# A helical minibinder on a pentapeptide repeat protein

The target was a pentapeptide repeat-containing protein from Nostoc, possibly just one domain of it: MDAEELLRRYAAGERDFTRVDLEGSNLSGSNLSGSNLSRAQLAWVNLGGADLTGADLTGADLTGADLTGSDLTGADLTGADLTGADLTGNLMDNTLYCNTTLPDGAIIVEATYFD

The starting binder was a 92-residue miniprotein: SGETADEIFERMLGIMKELEKLMDEKSKEKSPEKGQEIWEEILANMSAFRTNNNMFNNVVEKEGLAKEPEVKEQIGIIIKFIRKTRRFVKQQ

The two are predicted to dock like this:
């Protein structure tokens, strides 16, 4: 499934995108609120300016991803890998970090909510 | 009248070569201090790669190049490199 097909399915009401492989793809400015992206392969994906509110990103590989200006309000990043990702300008209210690898490679072991 | 997809891809090849060099150096480095310096250079080059991958995708989309055989090959090279780098990062 490519980015164009994913966005068509989302517009049709689908929310289950578990394990989708979209490495290096362009999803900038997209609406993916409430999506299940658990264990998705999203390395170097462009999600800049995307709406990821309430998204399940548990176990997702976001290595090198562009998340600049994205809205992660209420998202779950438990077990996600953000090594090298860019989070500049994010909205992160009530975003869950647990066993999450941060952009510098450090791991947050305990559950942490950003506010 | 901006940069072409080929010009951006050529710059991306340079970044890929630098990252491969740095990943090899990181794997061989035993000093924690020098290892950390190499790691920070890796992160900087990952950021440069991200910027150029975004630019490449943008040009490919705007100019309708996704079906061109050369562009498909370039995308394949990019994806293979992404997977190699991801495996390296997971070992750290």
């Amino acid at each position: 499934m490519d980015a164009e097909e994913l966005l068509r399915r989302y517009a049709a009401g689908e929310r289950d995108f578990t394990r989708v492989d979209l490495e290096g793809s362009n999803l900038s400015g997209s609406n993916l609120s409430g999506s299940n992206l658990s264990r998705a392969q999203l390395a170097w994906v462009n999600l800049g300016g995307a709406d990821l509110t309430g998204a399940d990103l548990t176990g997702a590989d976001l290595t090198g991803a562009d998340l600049t200006g994205s809205d992660l309000t209420g998202a779950d990043l438990t077990g996600a890998d953000l090594t090298g990702a860019d989070l500049t300008g994010n909205l992160m209210d009530n975003t869950l970090y647990c066993n999450t690898t941060l952009p510098d490679g450090a791991i947050i072991v305990e559950a942490t909510y950003f506010d | 009248s901006g940069e072409t997809a080929d010009e951006i891809f050529e710059r991306m090849l340079g970044i890929m070569k630098e990252l491969e060099k740095l990943m090899d150096e990181k794997s061989k480095e035993k000093s924690p201090e020098k290892g950390q310096e190499i790691w920070e250079e890796i992160l900087a080059n990952m950021s440069a790669f991200r910027t150029n991958n975004n630019m490449f995708n943008n040009v490919v989309e705007k100019e309708g190049l996704a079906k061109e055989p050369e562009v498909k090959e370039q995308i394949g090279i990019i994806i293979k490199f992404i997977r190699k780098t991801r495996r390296f990062v997971k070992q750290q």

Binder helices 2 and 3 lay across a row of target loops. There the target offered an aromatic ring (Trp44), glycines with accessible backbones (Gly24, Gly84), threonines (Thr63, Thr83) and acidic side chains (Glu23, Asp61, Asp66, Asp86, Asp104).

All structures and binding effects here were computed, not measured, and may be mistaken. Each mutant was built from, and compared with, the best design so far, called the parent.

## Facing the acidic loops

The first mutant combined p.Leu43Arg and p.Arg86His and was far less likely to bind, by the model. In the parent, binder Leu43 rested against the target's Asp104, while Arg86 formed salt bridges with target Glu23 and Asp61 and a hydrogen bond to Gln41. Histidine, shorter and mostly neutral, would struggle to do the same, but no reliable pose emerged to confirm this.

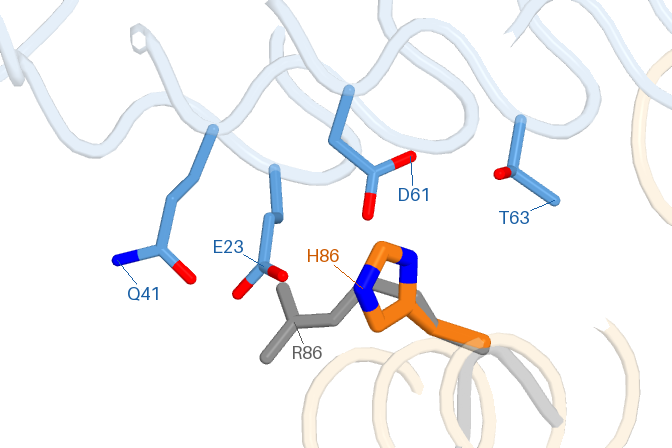
p.Arg86His overlaid on the parent's pose, with the old side chain gray, the new one orange, and target Glu23, Gln41, Asp61 and Thr63 blue. Each close-up shows one of several predicted models, with close polar atoms joined by dashes; the text counts only contacts that most of the models share.

Pairing p.Leu43Val with p.Arg50Lys also ranked far worse. Binder Arg50 had lain against the target's Trp44 and Asp66, hydrogen-bonded to the Gly84 backbone and formed a salt bridge with Asp86. Lysine keeps the charge but lacks arginine's flat, multi-donor tip, and valine may have fallen short of target Asp104.

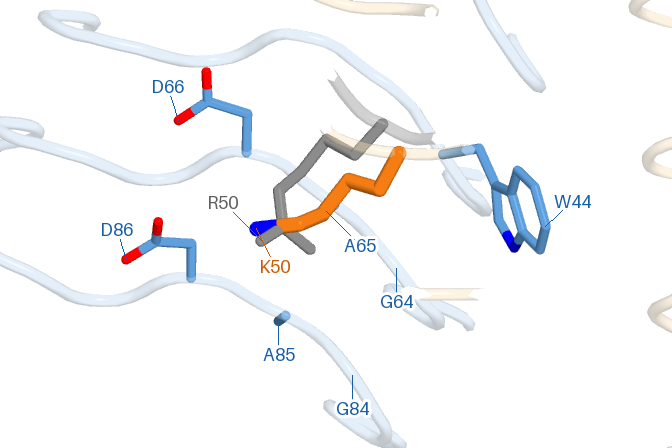
p.Arg50Lys beside target Trp44, Asp66, Gly84 and Asp86.

Next, p.Arg50Tyr with p.Val89Ile was predicted to diminish binding sharply, leaving the complex unresolved. Tyrosine could offer the target's Asp86 no positive charge. The other replacement enlarged a side chain that had sat against target Thr63 and Thr83.

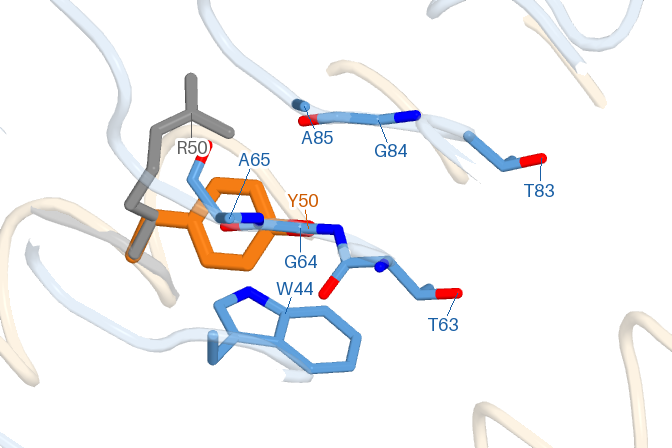
p.Arg50Tyr on the parent's pose, near target Trp44, Gly64 and Gly84.

A mutant with p.Ile79Thr and p.Lys84Leu, both in helix 3, ranked worse and had no dependable pose. Binder Ile79 had only grazed the target's Glu23, and Lys84 had no lasting contact, so the interface offered little explanation.

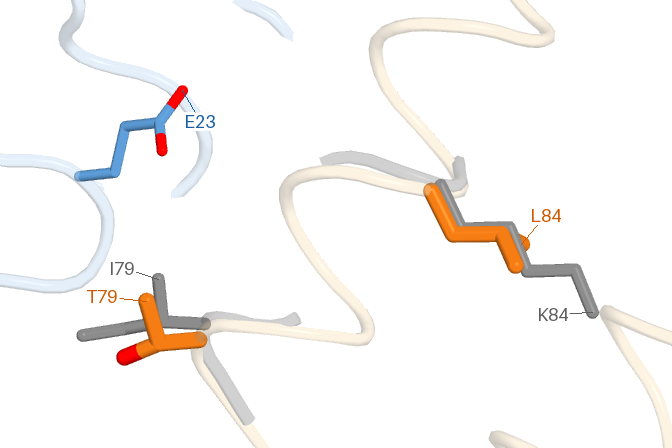
p.Ile79Thr and p.Lys84Leu, with target Glu23.

With p.Arg50Asn and p.Arg83Gln, the design was much less likely to bind, by the model. Both replacements put neutral amides where arginines had met acids: binder Arg50 had paired with target Asp86, and Arg83 with target Asp21 and Glu23. The lost charge was a plausible cause.

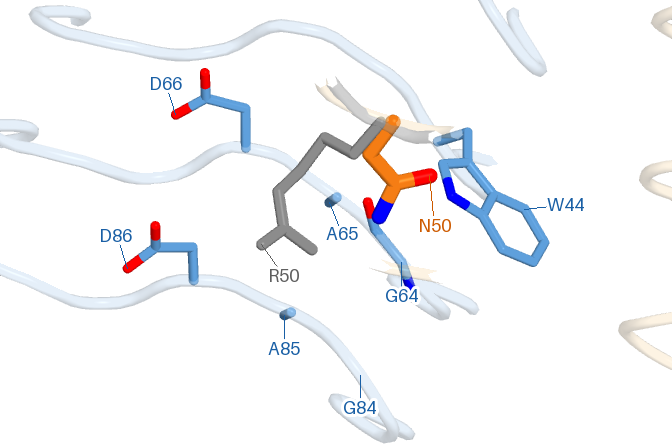
p.Arg50Asn on the parent's pose, near target Trp44, Asp66 and Asp86.

The combination of p.Met46Arg and p.Arg86Ala ranked far below the parent. Binder Met46 had nestled against the target's Trp44 and Thr83, a spot that may not suit a charge. Alanine, meanwhile, could form none of binder Arg86's salt bridges.

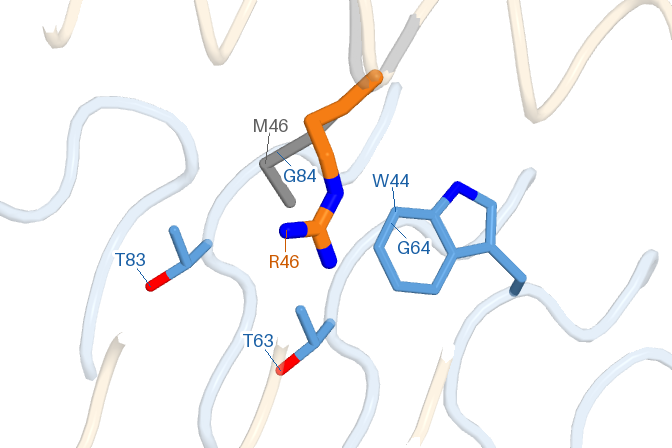
p.Met46Arg on the parent's pose, near target Trp44, Thr63 and Thr83.

## Around the target's Gly24 and Trp44

Together, p.Asn53Tyr and p.Ile82Phe were predicted to boost binding, and this mutant became the parent. Binder Tyr53 kept asparagine's hydrogen bond to the target's Gly24 backbone and added packing against that residue. Phe82 retained isoleucine's contacts with target Glu23 and Trp44 and also reached Gly24. Glycine leaves room for a flat ring to settle on the backbone, which may explain the gain, though neither replacement was tested alone.

There were losses too. Binder Met46 gave up its backbone hydrogen bond to target Trp44 and its contact with Thr83, and binder Arg83 lost its salt bridge to target Asp21.

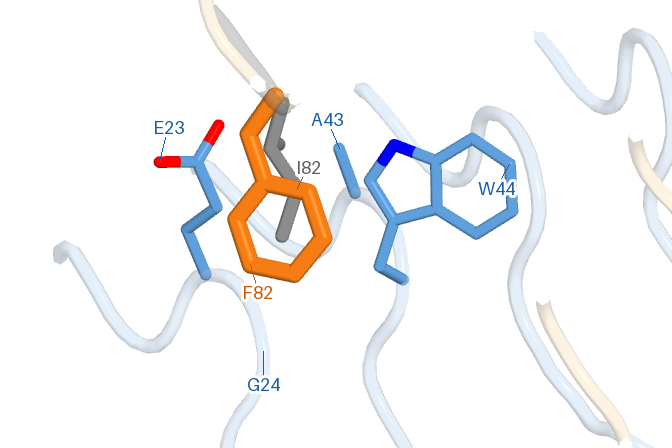
p.Ile82Phe among target Glu23, Gly24, Ala43 and Trp44.

On this new parent, p.Phe82Tyr plus p.Arg86Phe ranked far worse, with no trustworthy pose. Phenylalanine at binder position 86 could not keep the salt bridge to target Glu23, and the added hydroxyl at 82 may have fitted poorly near target Gly24 and Trp44.

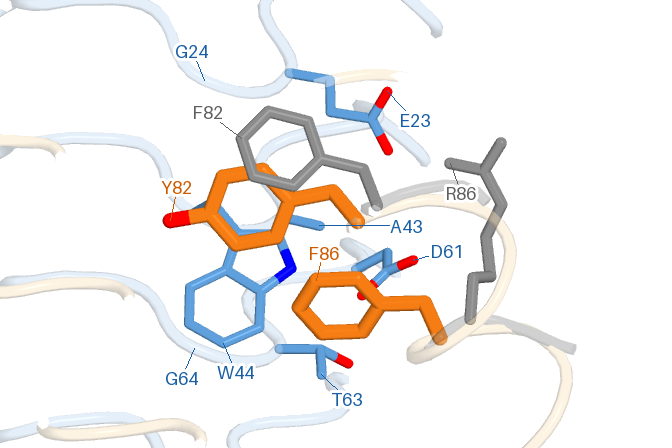
p.Arg86Phe and p.Phe82Tyr on the parent's pose, near target Glu23, Trp44 and Asp61.

A steep drop in binding was predicted for p.Met46Leu with p.Arg50Phe. Branched leucine might not follow methionine's path along the target's Trp44 and Gly84. Phenylalanine could supply neither Arg50's salt bridge nor its side-chain hydrogen bonding.

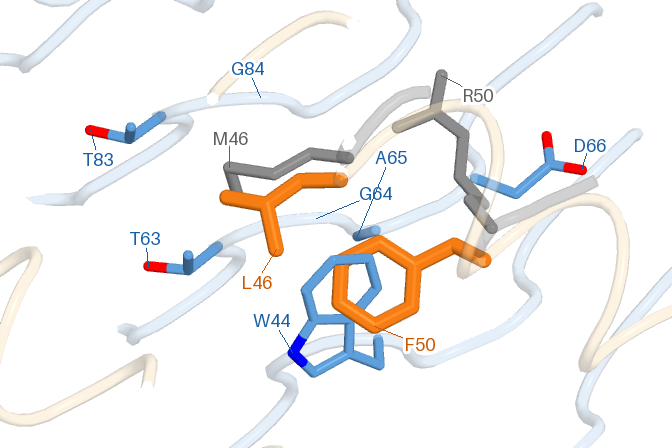
p.Arg50Phe and p.Met46Leu on the parent's pose, near target Trp44, Asp66 and Gly84.

The mutant carrying p.Leu43Phe and p.Phe49Leu was far less likely to bind, by the model. Binder Phe49 had leaned on the target's Trp44, and Leu43 on Asp104. Losing the ring at one site or crowding the other could have been responsible, but the uncertain pose left this open.

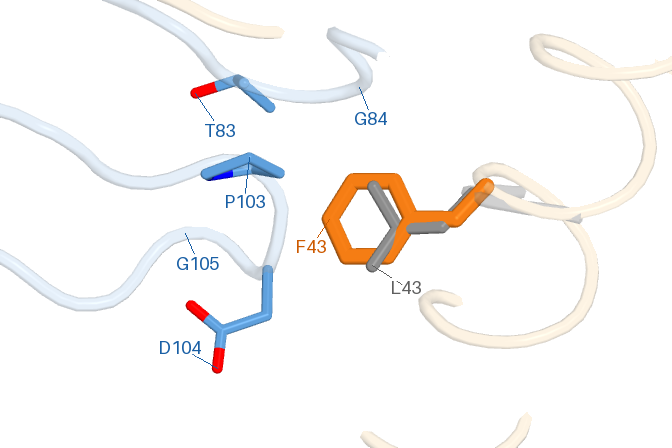
p.Leu43Phe near target Thr83, Pro103 and Asp104.

Combining p.Arg50His and p.Tyr53Lys gave a much worse ranking. Histidine probably lacked the reach and charge to pair with the target's Asp86, while lysine removed the ring that had covered target Gly24.

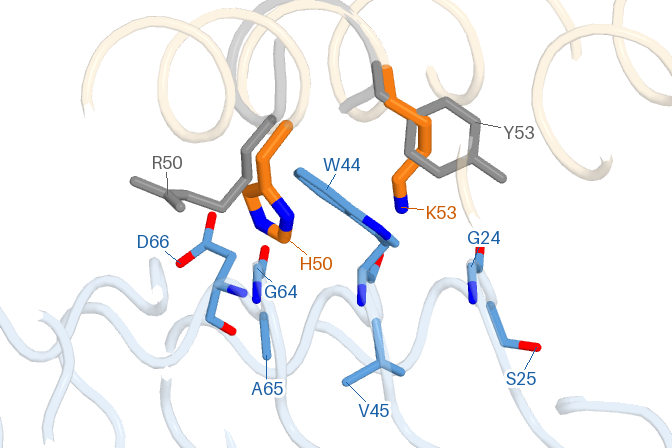
p.Arg50His and p.Tyr53Lys on the parent's pose, near target Gly24, Trp44 and Asp66.

## Helix 1 and the face of the helical pair

In helix 1, p.Asp6Thr with p.Ser27Leu ranked better, and both were carried forward. Neither position touched the target steadily before or after, and binder Asn54 even lost its packing against target Asn46. The contacts did not explain the gain. Leucine favors helices more than serine does, so an effect on the binder's own fold was conceivable.

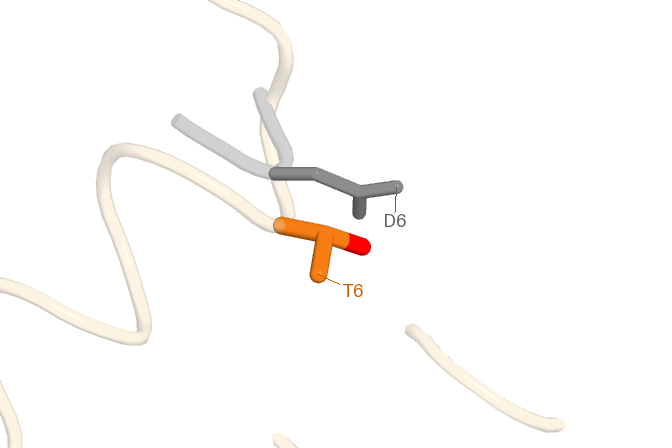
p.Asp6Thr, with no target residue close enough to draw.

The pair p.Glu3Asp and p.Val89Leu ranked about level with the parent and was not kept. Binder position 3, in a loop, stayed clear of the target. At 89, leucine traded valine's contact with target Thr83 for one with Thr63, apparently an even exchange.

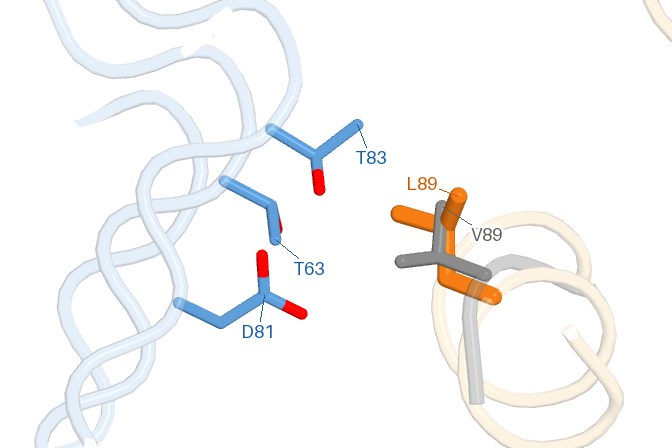
p.Val89Leu near target Thr63, Asp81 and Thr83.

Introducing p.Met46Phe and p.Phe49Arg was predicted to diminish binding greatly. Both binder positions had packed against the target's Trp44. A rigid ring in place of flexible methionine, and a charge in place of phenylalanine, may have spoiled that fit.

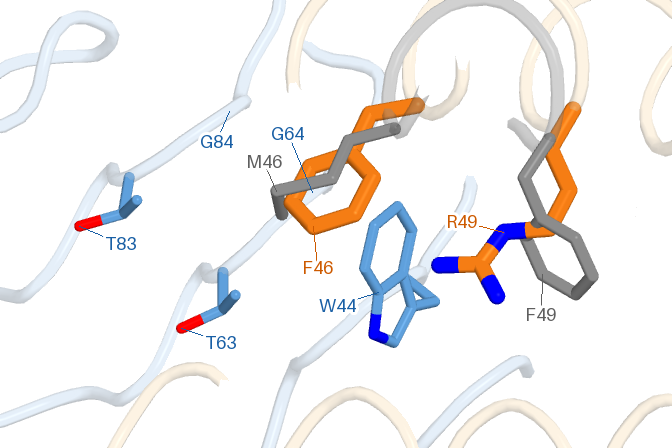
p.Met46Phe and p.Phe49Arg around target Trp44, Thr83 and Gly84.

When p.Phe82Tyr came with p.Arg86Leu, the mutant ranked far worse. In this parent, binder Arg86 bridged to target Glu23 and Asp61, which leucine cannot do. Since tyrosine at 82 had again arrived with the loss of Arg86, its own effect remained unknown.

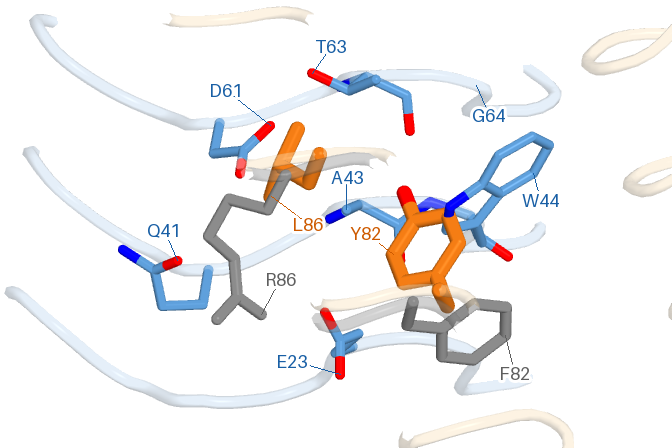
p.Phe82Tyr and p.Arg86Leu on the parent's pose, near target Glu23, Trp44 and Asp61.

With p.Ile79Lys and p.Val89Leu, the design was more likely to bind, by the model, and took over as parent. Leu89 again shifted from target Thr83 to Thr63. Lys79 brushed target Glu23, where isoleucine had no steady contact in this parent, while binder Glu61 lost its hydrogen bond to target Asn26. Because Leu89 had brought no gain alongside p.Glu3Asp, the lysine was the likelier contributor, perhaps through attraction to the acidic surface, although no salt bridge appeared.

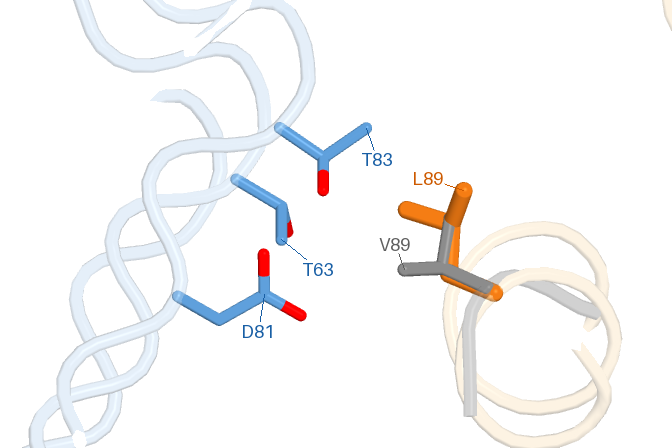
p.Val89Leu with target Thr63, Asp81 and Thr83.

## Either side of the target's Trp44

The aromatic pair p.Phe49Trp and p.Arg50Phe ranked much worse, and the model could not place the binder with confidence. Tryptophan added bulk beside the target's Trp44, and phenylalanine removed Arg50's charge from beside target Asp66 and Asp86. Either could have done the damage.

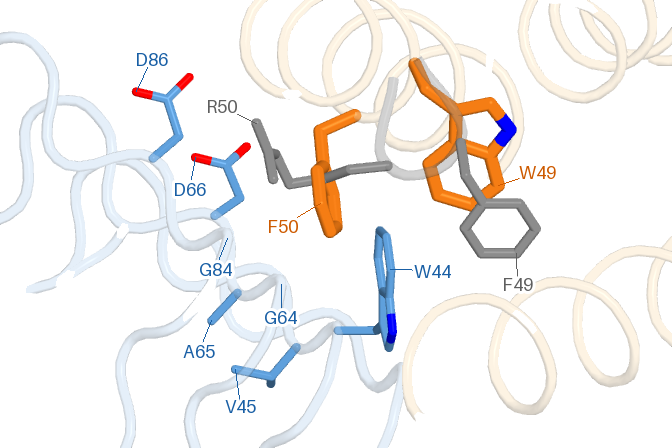
p.Arg50Phe and p.Phe49Trp near target Trp44, Asp66 and Asp86.

A mutant with p.Phe82Met and p.Arg86Ser was predicted to diminish binding, though less severely. This time the pose held. Binder Met82 still touched target Glu23 and Trp44 but no longer Gly24. Ser86 lost the salt bridge to target Glu23 and merely skimmed Asp61, consistent with a need for length and charge there.

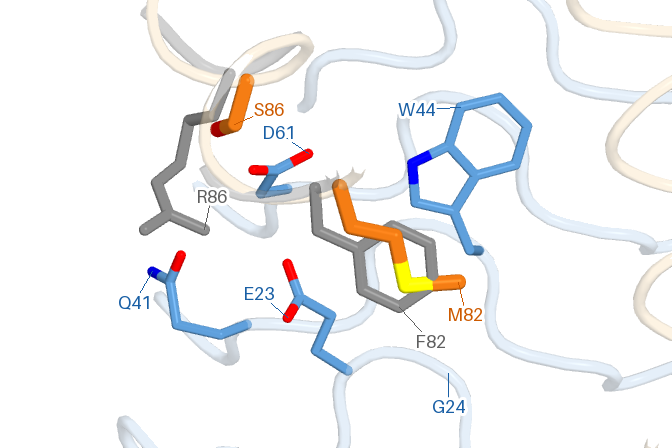
p.Phe82Met and p.Arg86Ser among target Glu23, Gly24, Trp44 and Asp61.

Joining p.Asn54Ser to p.Phe82Asn made the design far less likely to bind, by the model. Binder Asn54 had touched target Asn46 and hydrogen-bonded to Asp66, a distance serine might not span. Small, polar asparagine at 82 was probably a poor substitute for the ring against target Glu23, Gly24 and Trp44.

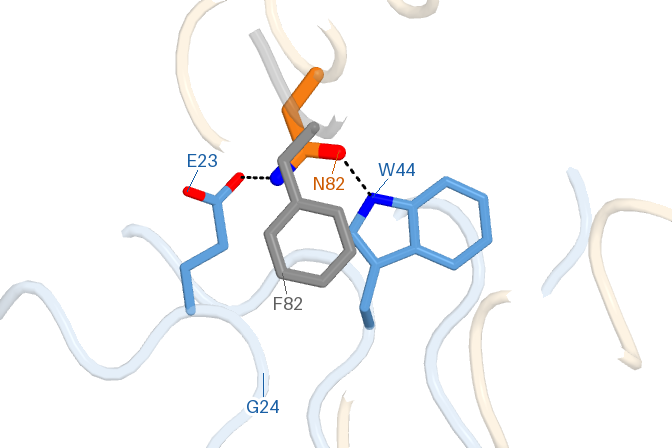
p.Phe82Asn near target Glu23, Gly24 and Trp44.

## The whole interface

The best design carried p.Asp6Thr, p.Ser27Leu, p.Asn53Tyr, p.Ile79Lys, p.Ile82Phe and p.Val89Leu. It ranked far better than the start, and its interface was predicted with confidence.

Its sequence was: SGETATEIFERMLGIMKELEKLMDEKLKEKSPEKGQEIWEEILANMSAFRTNYNMFNNVVEKEGLAKEPEVKEQIGIIKKFFRKTRRFLKQQ

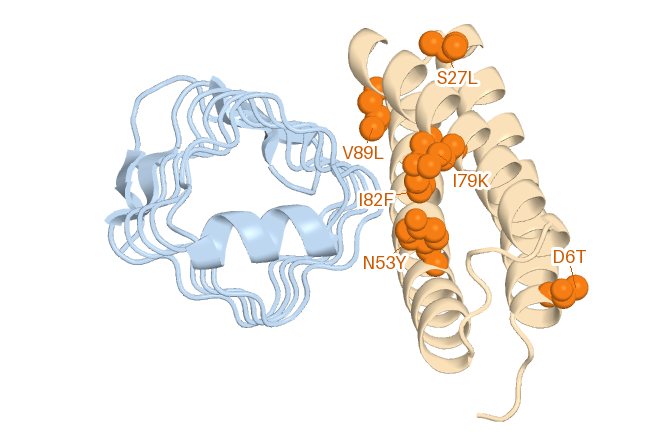
The final complex, with the target pale blue, the binder pale orange and the side chains that differ from the start as orange spheres.

The predictions favored a nonpolar cradle for the target's Trp44, built from binder Met46, Phe49 and Phe82, with the rings of Tyr53 and Phe82 covering target Gly24. They also favored arginines facing the acids: binder Arg50 toward target Asp86 and the Gly84 backbone, and Arg86 toward target Glu23. Every mutant lacking either arginine ranked worse, even with lysine at 50, though each carried another replacement too.

Around this core, binder Trp39 and Asn57 hydrogen-bonded to the backbones of target Asp104 and Gly24, respectively, and Asn54 to target Asp66. Binder Leu43 packed against target Asp104, and mutants with arginine, valine or phenylalanine there all ranked poorly. Position 89 accepted valine or leucine beside the target's threonines, and lysine at 79 may have helped.

On the model's evidence, the things to avoid were removing Arg50 or Arg86, reshaping or charging positions 46 and 49, and giving up the rings at 53 and 82.